How does a binder grip a surface that is partly greasy, partly charged and partly bare backbone? This site on an archaeal Lrp/AsnC family transcriptional regulator spans a helix, a loop and neighbouring strands. Covering its hydrophobic side chains also strips water from nearby polar groups, which then need new partners.

The target sequence is: MVIGFILISTAPAKEHDVFKSLMNVPEIVELHPLFGEYDLIAKIEARDFNTMGQIVVEKVRSIPGVIDTKTLTGIKFT

The starting nanobody is: QVQLVESGGGLVQAGGSLRLSCAASESISSFFSMGWFRQAPGPEREFVATIIIRYDYTYYRNSVKGRFTISRDNAKNTVYLQMNNMKPEDTAVYYCAANREGFSKRAEDADYWGQGTQVTVSS

In silico complex, binder last:
């Protein structure tokens, strides 16, 4: 199980529609609206990094109103 | 200090209905989201349903879709879980949860919890 964070930019006036769509993505376990350059941040849990990339492309970037995403993968401090 | 108080639990026959209530000690509009988790015998507290308070957006675990409905009444500072067509596997302690910010499907992310109310579905 791996963790990623996705920063999401939405088209004007699409923030709420995108939020609602993201709520229904099973792999998105946490979702927050933001103020600033990005409109939303989502936490994703996936089986592995290849699956995470697939989720971003197929289930996040495909949502009408998503303009851009930036994926940040988690690391463990030792 | 925020308090969440569940009520409405009890014994119901399979196929029956119950409505749970979660009353908050402050305006529920101060929370971004409120929801329900449940714990059957075993270690895990599982997600059931959530509502985004301001926008009335809802999300359900797959096994309860179409049978359970979460709703809110801002005037009463209360969130409800209407449970229809209940099954023995719905037997659990049901917990109300609230978050000040964001939405999470994970129990460990909840900011506030109620005491829980027992729901038992007999066959």

The structures and binding effects that follow may be plausible, but all are computed rather than measured. Numbering runs sequentially along each chain, without an antibody scheme. Each trial mutates the incumbent, the best design so far; mutated residues are always the binder's, and their contact partners the target's.

Binder Tyr59 rests against target Met23 and Asn24, while Ser104 hydrogen-bonds to the Val29 backbone and touches Glu30. Do Y59L and S104G improve, impair or maintain predicted binding? They are expected to impair it. Leucine keeps the same partners, but glycine loses the hydrogen bond and may loosen CDR3, costs that new packing elsewhere apparently cannot repay.

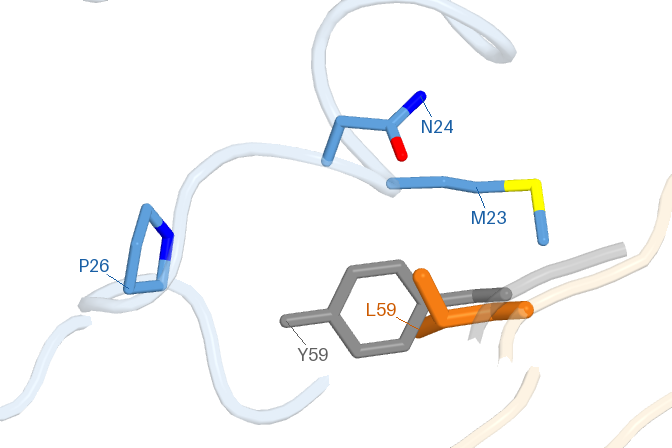
Y59L beside target Met23, Asn24 and Pro26, with the old side chain gray, the new one orange and target residues blue. These views use one predicted model apiece and draw its polar contacts as dashes; the text goes by what most predictions agree on, which may be fewer bonds.

Binder Tyr55 touches His16, while Phe103 touches Met23 and pairs its backbone with Leu31. Is a Y55F, F103Y variant worth synthesizing, judging by predicted affinity? No, it is predicted to bind worse. Phe55 still meets His16, and Tyr103 adds Leu31 packing and a hydrogen bond to the Met23 backbone. These contacts do not explain the decline.

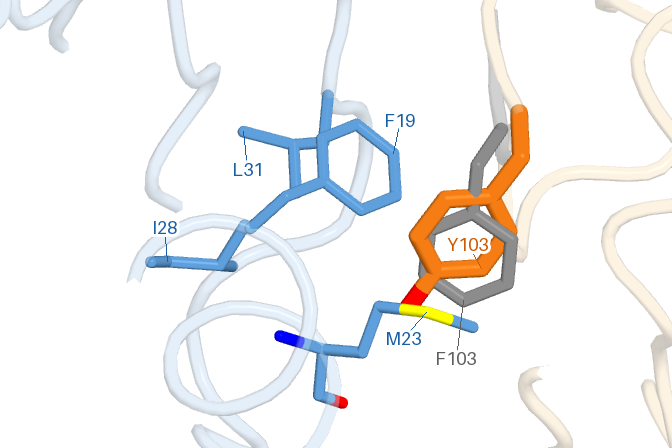
F103Y among target Phe19, Met23, Ile28 and Leu31.

Binder Phe32 lies against Phe19 and Pro33, and Tyr57 against Lys20 and Met23. Do F32R and Y57I reduce the binder's modelled hold? Yes, the predicted hold falls sharply, and no reliable bound arrangement emerges. Placing a charge against a hydrophobic patch is a plausible cause, though either mutation could contribute.

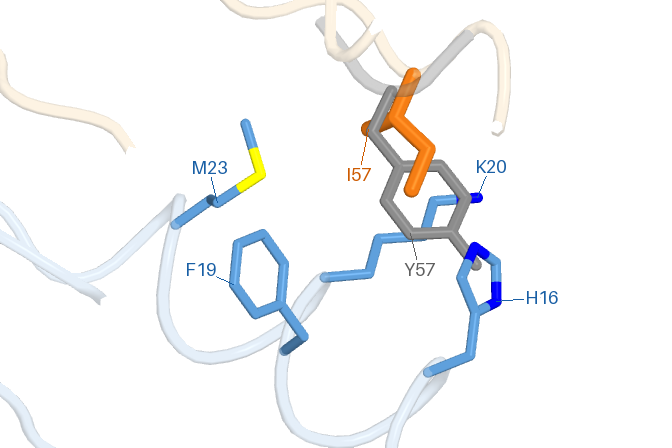
Y57I near target His16, Phe19, Lys20 and Met23.

Binder Asp56 has no consistent partner, and Tyr57 touches Lys20 and Met23. Do D56G and Y57D improve, impair or maintain computed binding? They are predicted to improve it, and both enter the incumbent. Asp57 keeps those contacts and hydrogen-bonds to His16. A carboxylate plausibly suits this histidine and lysine neighbourhood, while glycine may help CDR2 turn.

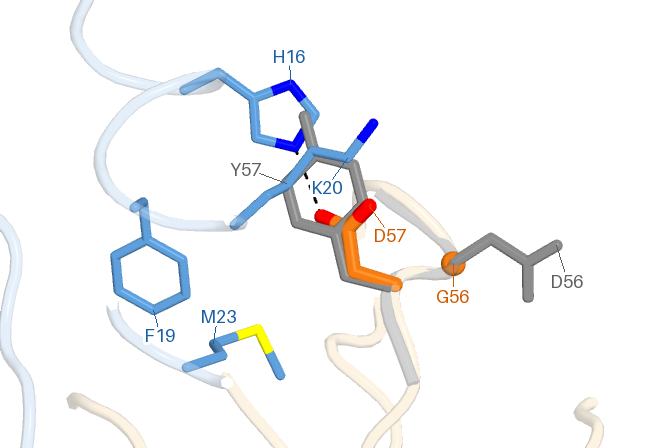
Y57D and D56G near target His16, Phe19, Lys20 and Met23.

Binder Ile52 sits on Phe19 and Met23, and Glu101 grazes His32. Is an I52L, E101L variant worth making? No, it is expected to bind worse. Both leucines keep their predecessors' partners, and binder Phe103 gains contact with Phe19, so the contacts leave the loss unexplained.

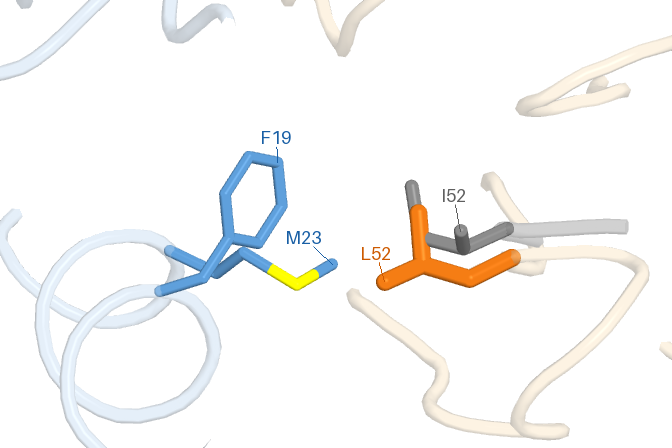
I52L beside target Phe19 and Met23.

Binder Phe32 covers Phe19 and Pro33, while Phe103 meets Met23 and the Leu31 backbone. Do F32A and F103I weaken the modelled hold? Yes, it is predicted to weaken greatly, and the binder finds no dependable placement. Removing both rings probably leaves the hydrophobic patch poorly covered.

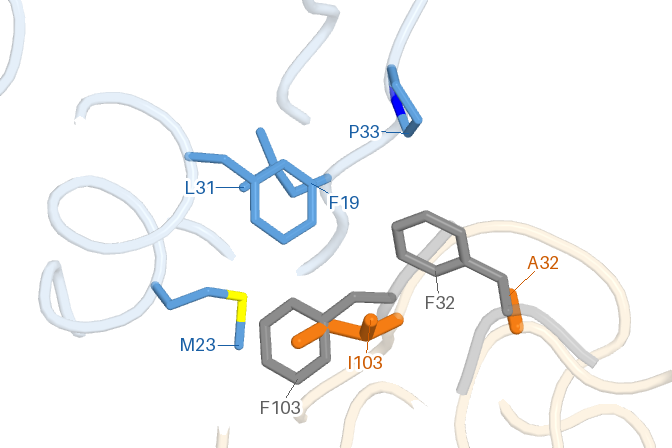
F103I and F32A with target Phe19, Met23, Leu31 and Pro33.

Binder Glu101 skims His32. Lys105 hydrogen-bonds to the backbones of Met23, Val25 and Ile28, touches Ile28 and Val29, and pairs its own backbone with Val29. Do E101Q and K105F improve, impair or maintain predicted binding? They are expected to impair it severely, leaving the complex uncertain. A phenyl ring cannot donate hydrogen bonds to the carbonyls where the helix ends, which makes K105F the stronger suspect.

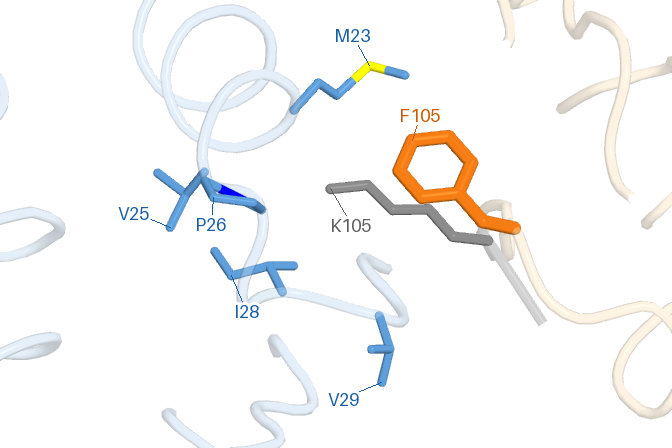
K105F beside target Met23, Val25, Ile28 and Val29.

Binder Asp57 bonds to His16 and touches Lys20 and Met23, while Ser104 bonds to the Val29 backbone. Does a D57P, S104L variant merit synthesis? No, it is predicted to bind far worse, and no convincing complex forms in the model. Neither new side chain can hydrogen-bond, and proline may also distort CDR2.

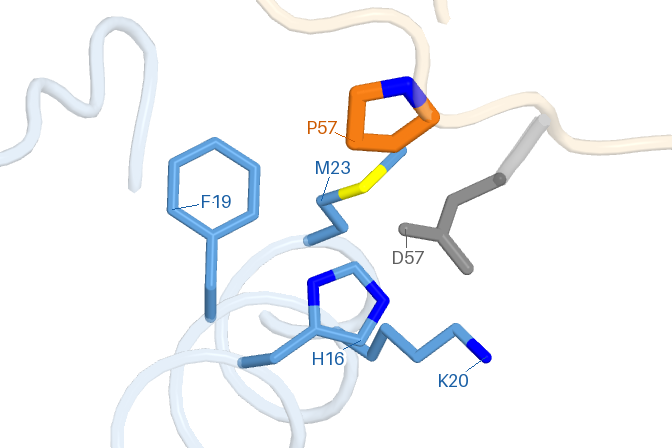
D57P near target His16, Phe19, Lys20 and Met23.

Binder Asp57 engages His16, Lys20 and Met23, and Lys105 grips the backbone around the helix end. Do D57Y and K105Y reduce the computed hold? Yes, a large loss is predicted, with no trustworthy binding geometry. The starting design accommodates Tyr57, so losing the lysine is the likelier cause.

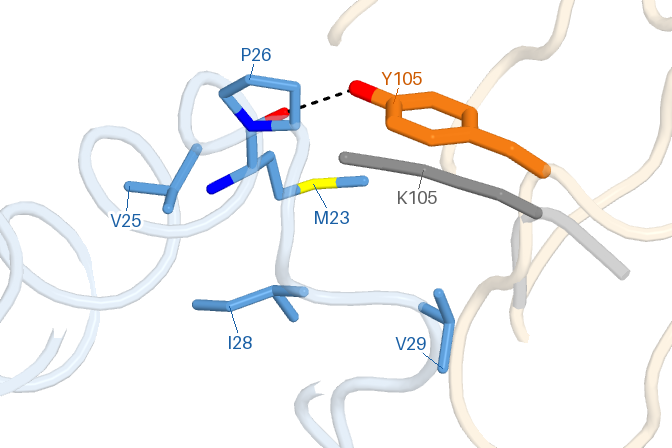
K105Y beside target Met23, Val25, Ile28 and Val29.

Binder Tyr59 touches Met23 and Asn24, and Lys105 bonds to the backbones of Met23, Val25, Ile28 and Val29. Do Y59L and K105R improve, impair or maintain modelled binding? They are predicted to impair it. Arginine preserves the hydrogen bonds but trades Ile28 packing for Pro26, and Leu59 loses Asn24. The bulkier cation may fit less neatly, although Y59L, present in an earlier setback too, could be responsible.

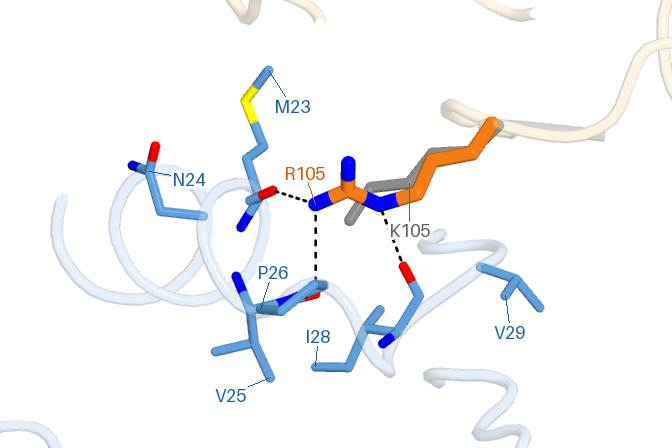
K105R among target Met23, Val25, Pro26, Ile28 and Val29.

Binder Tyr55 leans on His16, and Thr58 only brushes Met23. Is a Y55W, T58A variant worth synthesizing? Probably not; predicted binding looks about the same, and the incumbent stays. Tryptophan reaches Phe19 as well as His16, while alanine still brushes Met23. Extra contact need not bring a net gain.

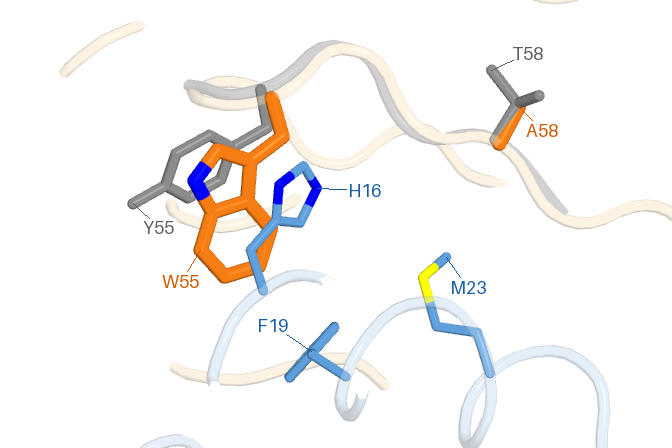
Y55W and T58A near target His16, Phe19 and Met23.

Binder Gly102 lightly contacts Leu31, His32 and Pro33, and Ser104 bonds to the Val29 backbone. Do G102P and S104L loosen the predicted hold? Yes, the expected loss is large, and the binder's position becomes unclear. Proline restricts the backbone and leucine replaces a hydroxyl with bulk; either could keep CDR3 from lying along the target strand.

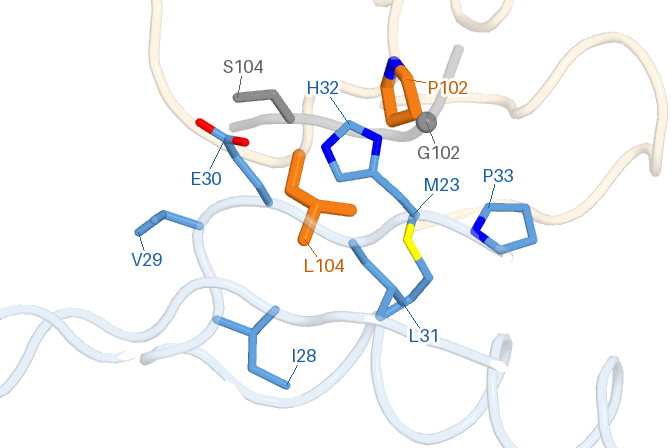
G102P and S104L along target Val29, Glu30, Leu31, His32 and Pro33.

Binder Asp109 sits near the similarly charged Glu30, while Ala110 has no regular partner. Do D109T and A110Y improve, impair or maintain predicted binding? They are expected to improve it, and both are carried forward. Thr109 rests against Glu30, and Tyr110 makes no lasting target contact. Binder Glu101 gains a backbone hydrogen bond to His32 and Phe103 adds packing against Phe19 and Leu31, though Lys105 loses its Val29 packing. Relief of charge repulsion is a reasonable explanation, but an indirect effect of tyrosine remains possible.

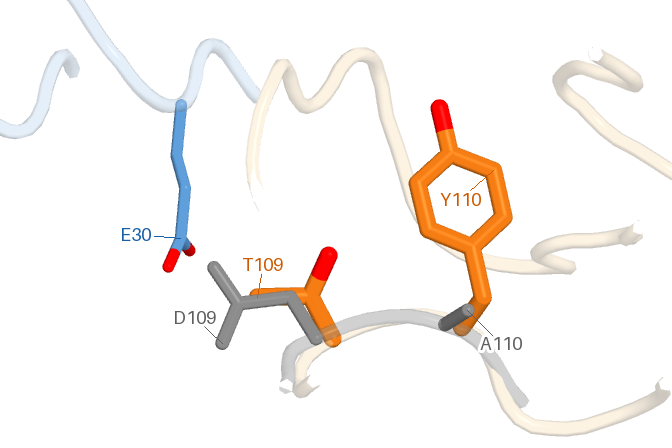
D109T and A110Y with target Glu30.

Binder Asn99 lacks a steady partner, and Glu101 has its backbone bond to His32. Is an N99L, E101D variant worth making? Yes, it is predicted to bind better, and it becomes the incumbent. Asp101 adds a side-chain hydrogen bond to His32, which Leu99 just grazes. Binder Thr109 now bonds to Glu30, and Lys105 regains Val29 packing. The shorter acid may position its carboxylate better, though the two mutations' effects cannot be separated.

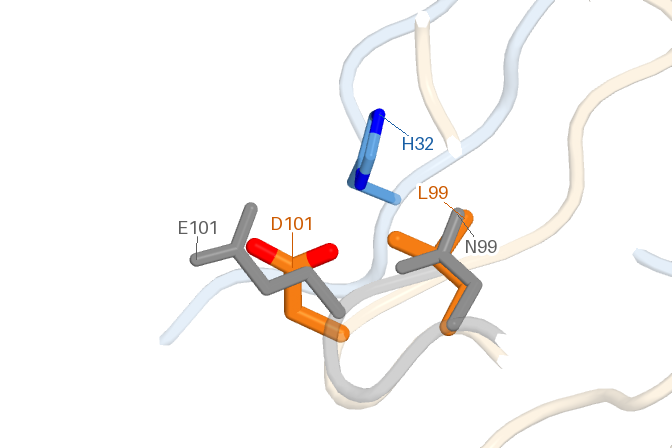
E101D and N99L beside target His32.

Binder Tyr55 touches His16, and Gly102 skims Leu31, His32 and Pro33. Do Y55N and G102E reduce the modelled hold? Yes, the predicted hold is much weaker. Asn55 bonds to His16, but Glu102 presses against His32 and brings its charge near Glu30. Binder Asp101 loses its side-chain bond to His32, and Asp57 and Thr109 lose some packing. Repulsion and crowding probably outweigh the new bond.

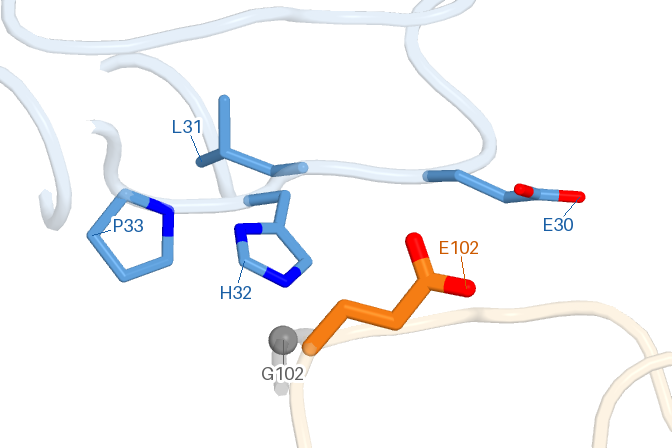
G102E beside target Glu30, Leu31, His32 and Pro33.

Binder Tyr55 lies against His16, and Ser104 bonds to the Val29 backbone. Do Y55F and S104Y improve, impair or maintain computed binding? They are predicted to impair it greatly. Phe55 keeps its contact, but Tyr104 gives up Val29 to touch Glu30 and bond to His32. Binder Asp101 loses its bonds to His32, and Arg106 its Val29 contact. The large ring appears to disrupt a network that serine fits.

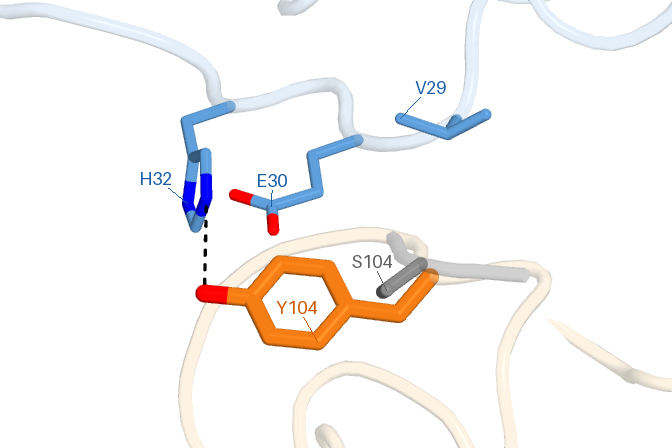
S104Y with target Val29, Glu30 and His32.

Binder Tyr55 contacts His16, while Arg106 touches Val29 and forms a salt bridge with Glu45. Does a Y55H, R106H variant merit synthesis? No, it is expected to bind worse. The histidines retain the packing, but the salt bridge disappears, plausibly because histidine is shorter and mostly neutral.

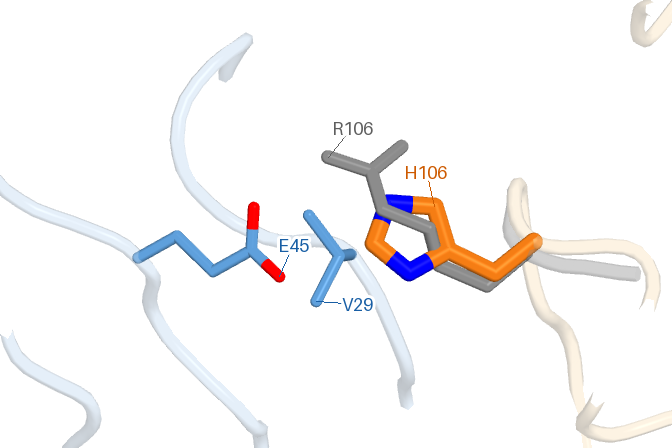
R106H near target Val29 and Glu45.

The best design overall carries D56G, Y57D, N99L, E101D, D109T and A110Y. It is predicted to bind far better than the starting nanobody, with a confidently modelled interface.

Its sequence is: QVQLVESGGGLVQAGGSLRLSCAASESISSFFSMGWFRQAPGPEREFVATIIIRYGDTYYRNSVKGRFTISRDNAKNTVYLQMNNMKPEDTAVYYCAALRDGFSKRAETYDYWGQGTQVTVSS

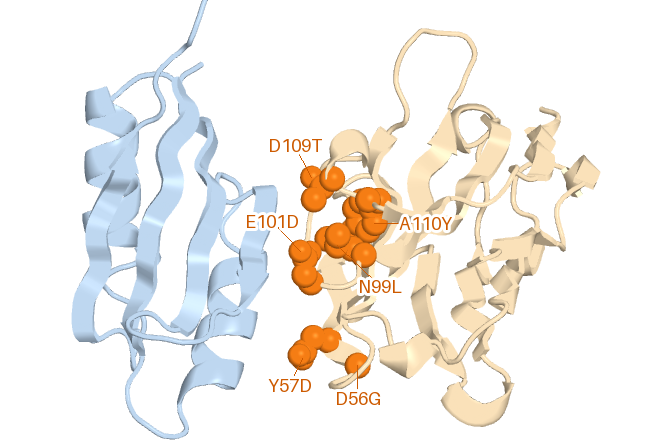
The final complex, with the target pale blue, the binder pale orange and side chains that differ from the start as orange spheres.

The predictions favor a binder whose CDR3 pairs backbone to backbone with target Val29 and Leu31. Within that loop, they favor a small Gly102, a compact hydroxyl at Ser104, and Lys105 to satisfy the carbonyls around the helix end. Hydrophobic binder residues Phe32, Ile52, Tyr59 and Phe103 cover the patch around target Phe19 and Met23, while binder position 55 appears to accept either tyrosine or tryptophan against target His16.

Around that core, the predictions favor matched polarity. In the final model, binder Asp57 bonds to target His16 and forms a salt bridge with Lys20, binder Asp101 engages target His32, binder Arg106 pairs with target Glu45, and the binder's neutral Thr109 faces target Glu30. Because mutations come in pairs, each preference remains an inference. The predictions argue against acids near target Glu30, bulk at binder positions 102 and 104, aromatic replacements for Lys105, and stripping the rings from the hydrophobic core.